# Mutating a nanobody against YtxJ

The target is the bacillithiol system redox-active protein YtxJ from a candidate division Zixibacteria bacterium.

Target sequence: MLKDLENIADFDKALQDSRETPVYIYKHSSSCNISRGAWRAVQELSEEKPELQFRRIMVRENRPLSTDIAQKLRVEHQSPQIILINNGVPIWSATHYGITRDTIMGALKILKSGEEES

Starting nanobody, numbered sequentially like the target: DVQLVESGGGLVQPGGSLRLSCAASGRTSDIATMGWFRQAPGKAREFVVAITLGGSGTDAVSLEGRFTISRDNAKNTVYLQINSLRPEDTAVYYCASDVDKEGGIFVLSRAYDYWGQGTLVTVSS

Computed backbone of the complex, before any changes:
Amino acid sequence: MLKDLENIADFDKALQDSRETPVYIYKHSSSCNISRGAWRAVQELSEEKPELQFRRIMVRENRPLSTDIAQKLRVEHQSPQIILINNGVPIWSATHYGITRDTIMGALKILKSGEEES
Amino acid sequence: DVQLVESGGGLVQPGGSLRLSCAASGRTSDIATMGWFRQAPGKAREFVVAITLGGSGTDAVSLEGRFTISRDNAKNTVYLQINSLRPEDTAVYYCASDVDKEGGIFVLSRAYDYWGQGTLVTVSS
């Protein structure tokens, strides 16, 4: 499932949602060829696995939100960038060519392996 | 094999500063993200800060920006600058690294492949 974030209230809701299931925050930039591959991975996963929670930020159209998110999460802003949130806390992030189907699913697997051990 | 060796720990006064180093040796071409974790007495190991091979960094929100990482790829070394030290910063500080050059930054210790033996930082008046 994929939804756009338009404002800080949408982001706060996404953090709250992450208390029930992990949430991916995806910072998208349409002006970069690297974003084409990253976006394809996110889009395909959101369609193939609708239980996965994706939220997209259009960086160029919403620079203030991107900046606020980087400050709140303490994850240095990049675009394209993806951040996996669990219980309101960033647990993984990747940028540019590091955003793939394999890295997105791998991060969730590593998160869930720790939950089983706890 | 990769070996990570921390240095620079010691006793400091509250409000002071300290700089830790972590030098990697061995098969250093395998190293990607490097970072710091810490473990206080009686507490779980916690994430402090990490930096990718490309220089992108993440630090723990609870540490309020007091911990800064820098990296010298030519020396395979990372540095941790700790400012405004508080008694609760007393811990063994561990250097860690992974091998996934495209994999990003995890804040979870189980994602890191190599670990140093740690260096003790004690903050006491």

All structures and effects on binding described here come from computation, not experiment.

## F106->R

The starting design is the first reference. Its CDR3 residue F106 rests against target W92, A107 and I110. With arginine there, the candidate is predicted to bind far worse, and the binder cannot be placed reliably. A charged side chain probably suits this hydrophobic patch poorly.

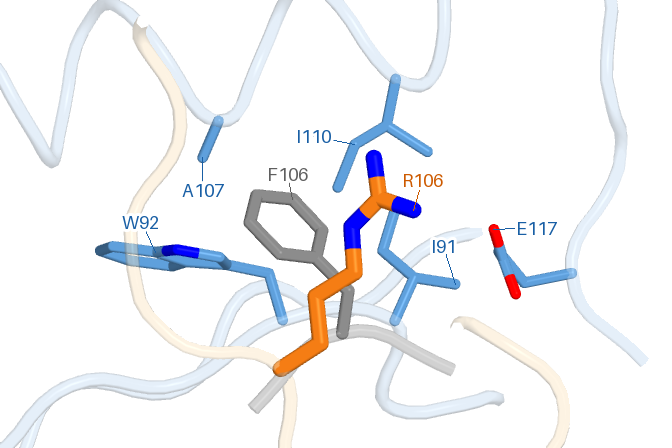
F106->R near target W92, A107 and I110, with the old side chain gray, the new one orange and target residues blue. Throughout, dashed lines are the polar contacts of just the one model drawn; the text follows the consensus of the predictions, so the two can differ.

## F106->N

The same phenylalanine now gives way to a small, neutral amide. This is predicted to be tolerated, with little change, and the reference stays. Binder N106 touches only target W92, and hydrogen bonds from CDR2 to target E76 and Q78 are lost. The contacts do not explain why this costs so little, but the ring appears dispensable.

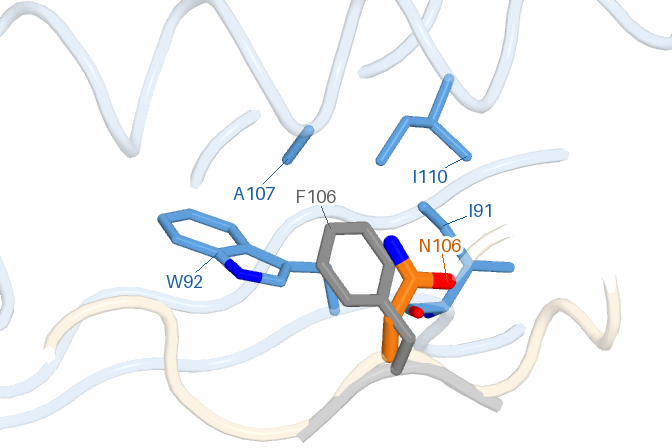
F106->N beside target I91, W92, A107 and I110.

## R110->S

Binder R110, in CDR3, lies against target I110 and G114 and hydrogen-bonds to S113 and the backbones of I110 and L111. Serine is predicted to impair binding severely, leaving no dependable model of the complex. It is presumably too short to replace arginine's reach and multiple hydrogen-bond donors.

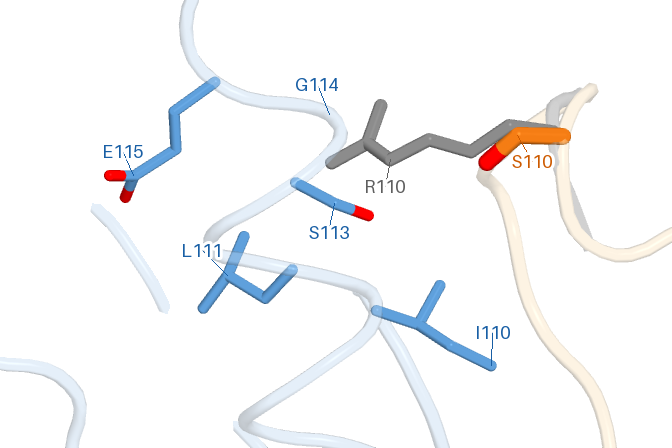
R110->S with target I110, L111, S113 and G114.

## G104->D

In CDR3, binder G104 only grazes the target strand at W92, S93 and A94. The aspartate candidate is a much poorer predicted binder, with an uncertain placement. A carboxylate may be hard to accommodate so close to the strand and its tryptophan.

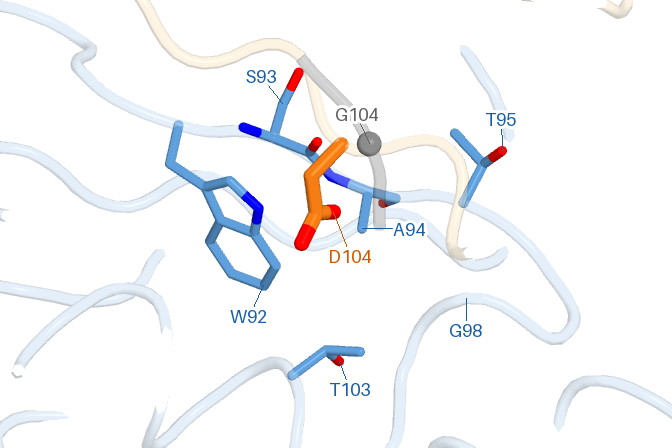
G104->D, overlaid on the reference pose, near target W92, S93 and A94.

## G104->T/I105->W/V107->W/R110->L

Besides G104 and R110, this candidate changes binder I105 and V107, whose backbones pair with target S93 and I91, respectively. It ranks far worse, and no convincing binding mode emerges. Two tryptophans might crowd the strand pairing, though losing the arginine could be enough by itself.

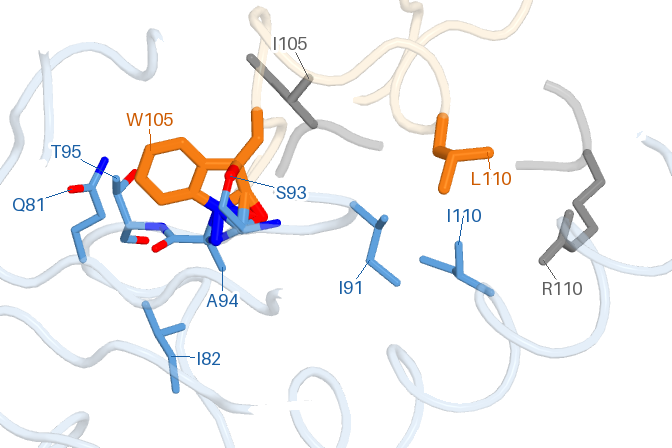
I105->W and R110->L with target I91, S93, A94 and I110.

## S56->N/G103->E/L108->V/R110->G

Binder S56, in CDR2, hydrogen-bonds to target Q78. In CDR3, G103 skims target S93 and A94, L108 contacts target I91, I110 and L111, and R110 bonds to the end of the target helix. Changing all four is predicted to be very damaging, and the binder's position becomes unclear. Glycine removes the arginine side chain entirely, a plausible cause that cannot be separated from the others.

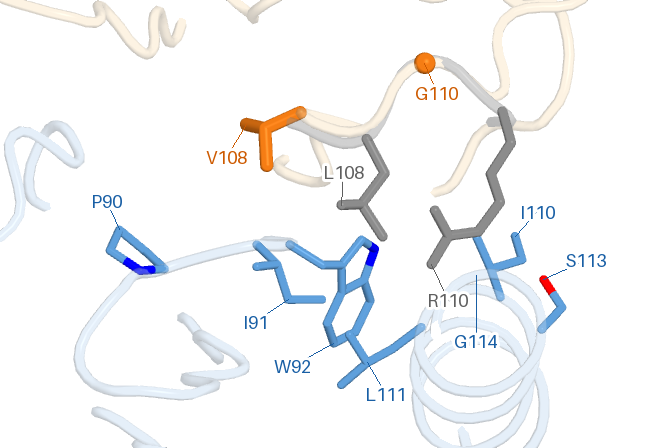
L108->V and R110->G, overlaid on the reference pose, near target I91, I110 and L111.

## G103->L/F106->L/L108->D/R110->M

These CDR3 mutations replace the lightly touching G103 and three side chains that gather around target I110. The candidate is predicted to bind much worse and has no trustworthy pose. Aspartate would bring charge to a hydrophobic surface, and methionine lacks arginine's donors, so either could contribute.

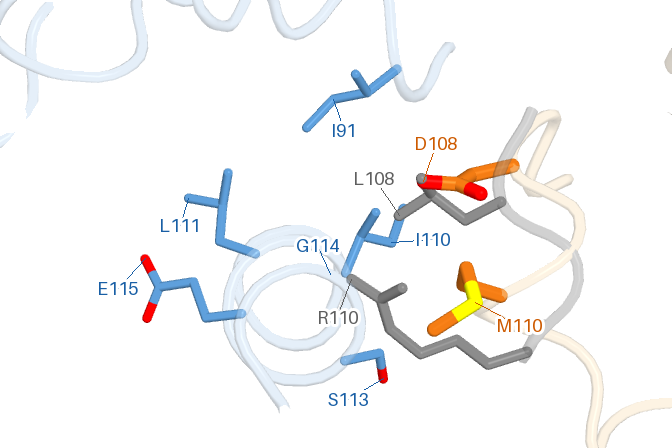
R110->M and L108->D near target I91, I110, L111 and S113.

## G57->F/E102->L/G103->D/G104->V

Binder G57, in CDR2, makes backbone hydrogen bonds with target E76. Binder E102 brushes target Y97 and G98, while G103 and G104 sit loosely along the target strand. The combination is a poorer predicted binder.

Even so, binder F57 keeps the backbone bonds and leans on target E76, D103 pairs with the backbone of target T95, and V104 meets target W92 and A94. These added contacts leave the decline unexplained.

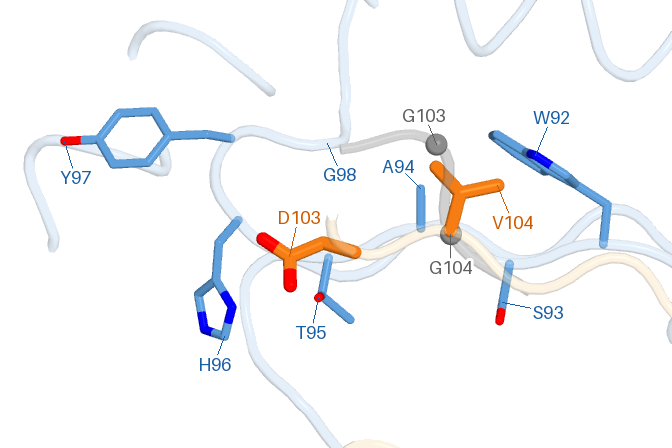
G103->D and G104->V near target W92, A94 and T95, with the old binder overlaid on the new pose.

## G57->D/G103->Y/L108->K/R110->Y

Here the binder's glycines beside target E76 and S93 change, along with the leucine and arginine that contact target I110. The candidate ranks far worse, with no reliable docking arrangement. Binder D57 could repel target E76, and K108 would put charge among hydrophobic residues, but the missing arginine again confounds the comparison.

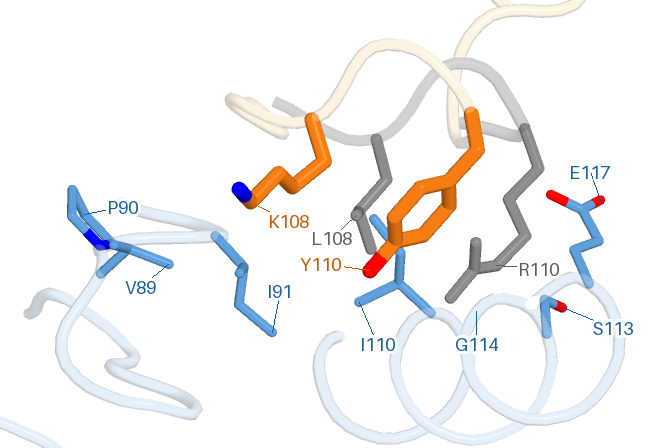
R110->Y and L108->K with target I91, I110, S113 and G114.

## T58->V/G103->S/F106->Y/A111->S

Binder T58, in CDR2, lightly touches target R74, V75 and S93, and G103 skims the strand. Binder F106 and A111 both contact target I110. These modest substitutions are predicted to impair binding greatly, and the complex cannot be modelled with confidence. New hydroxyls near target I110 may be unfavorable, though no single mutation can be blamed.

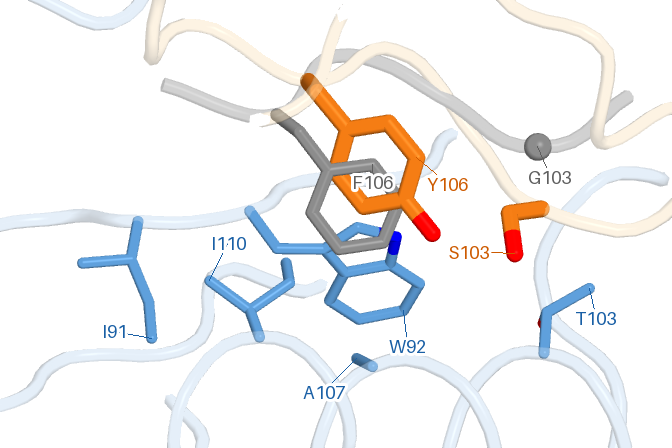
F106->Y and G103->S near target W92, T103, A107 and I110.

## G57->T

Binder G57 holds target E76 through its backbone alone. Threonine is predicted to improve binding, and this candidate becomes the reference. Binder T57 keeps the backbone bonds and adds a side-chain hydrogen bond to target E76, although binder L108 loses touch with target I110. A hydroxyl is a good partner for glutamate, which probably explains the gain.

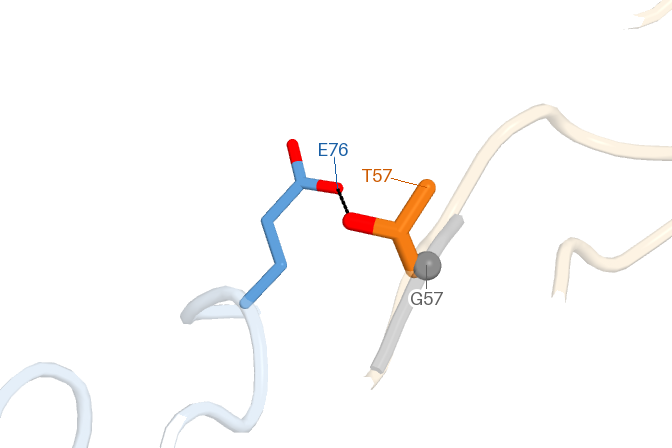
G57->T beside target E76.

## F106->Y

With T57 in place, this mutation adds a hydroxyl to the binder ring that sits against target W92, A107 and I110. The candidate is predicted to bind far worse and is set aside. Tyrosine touches the same three residues, so the contacts offer no explanation. Its hydroxyl may lack a partner in this pose.

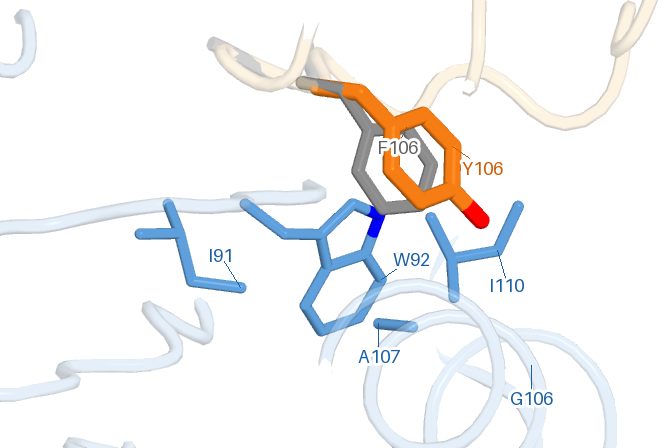
F106->Y with target W92, G106, A107 and I110.

## S56->N/E102->G/F106->Y/V107->F

In the reference, binder S56 barely reaches target E76 and Q78, and E102 grazes target Y97, G98 and T103. Binder F106 occupies its hydrophobic patch, while V107 contacts target I91 and pairs with its backbone. Together the mutations are predicted to be advantageous, and all four enter the reference.

The pose shifts. Binder F107 keeps its backbone pairing and spreads over target V75, P90, I91, W92 and S93. Binder Y106 retains the old ring's contacts, while N56 and G102 remain peripheral. Binder T57 trades its bonds to target E76 for a backbone bond to Q78, binder D59 takes over pairing with target E76, and binder T58 bonds to target S93.

Broader packing at 107 may help, but no mutation is isolated. Tyrosine was damaging alone, so its effect may depend on the pose, or its companions may outweigh it.

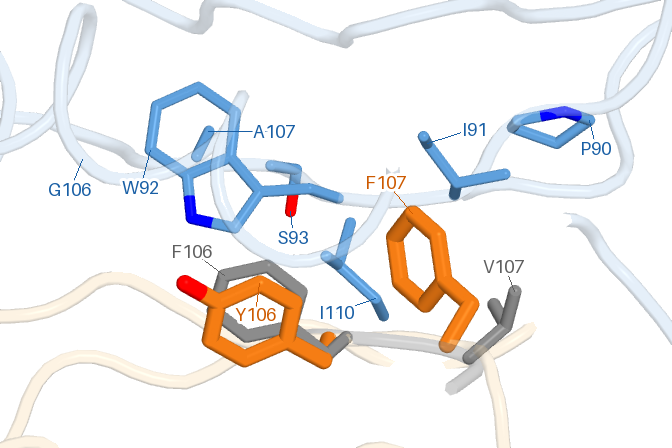
V107->F and F106->Y near target P90, I91, W92, S93 and I110.

## L108->I

Binder L108 now contacts only target I91. Its isomer ranks about the same, so leucine stays. Binder I108 also reaches target I110, but binder T58 loses its bond to target S93 and binder R110 leaves target G114. The gains and losses may cancel.

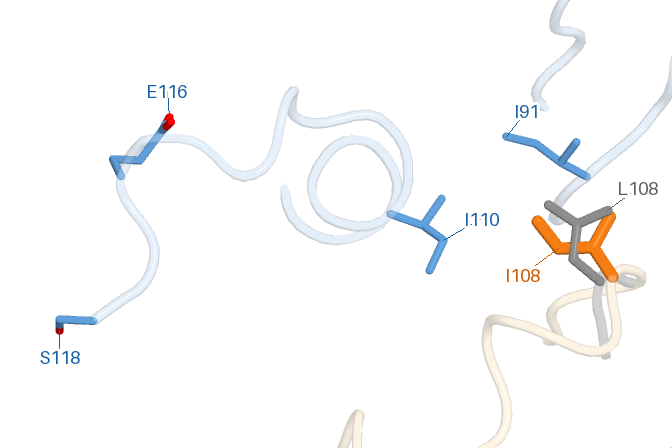
L108->I beside target I91 and I110.

## F107->L

Binder F107 covers target V75 and the strand from P90 to S93. Leucine makes a better predicted binder and is carried forward. It keeps the backbone pairing with target I91 and contacts P90, I91 and W92.

Elsewhere, binder Y106 gains a hydrogen bond to the backbone of target G106, and binder D59 no longer holds its charge close to target E76. Binder T57 loses its bond to target Q78, and binder R110 its contact with target G114. The smaller side chain may let the interface settle, satisfying the tyrosine and easing repulsion.

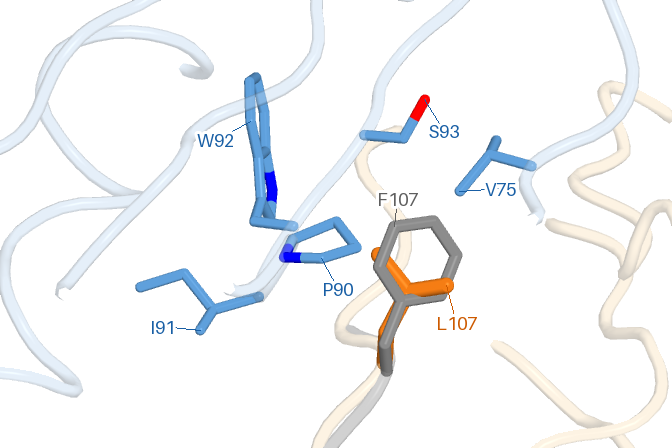
F107->L with target V75, P90, I91, W92 and S93.

## What the predictions favor

The best design carries S56->N/G57->T/E102->G/F106->Y/V107->L. It is predicted to bind far better than the start, with a confidently modelled interface.

Final sequence: DVQLVESGGGLVQPGGSLRLSCAASGRTSDIATMGWFRQAPGKAREFVVAITLGGNTTDAVSLEGRFTISRDNAKNTVYLQINSLRPEDTAVYYCASDVDKGGGIYLLSRAYDYWGQGTLVTVSS

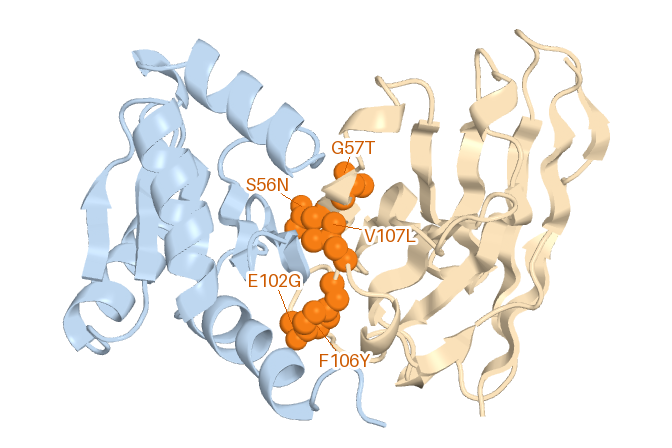
The final complex, with the target pale blue, the binder pale orange and side chains that differ from the start as orange spheres.

The predictions favor a CDR3 that pairs with the target strand, through the backbones of binder 105 and 107 to target S93 and I91. Hydrophobic side chains suit the surrounding surface: leucine outranks phenylalanine at binder 107, and leucine or isoleucine serves at 108. Binder R110 appears important for bonding to the end of the target helix, since every candidate lacking it ranks far worse, although only serine is tested alone.

Binder 106 depends on context. Phenylalanine and asparagine rank alike at the start, while tyrosine is damaging as a lone change yet finds a backbone partner in the final pose.

A second anchor uses the backbones of binder D59 and framework V61 to pair with target E76 and R74, with V61 also contacting target A70 and V75. Threonine at binder 57 helps in the original pose, though its bonds do not persist.

The predictions argue against arginine at binder 106, aspartate at 104 and removing R110. They also caution against judging a design by its added contacts alone.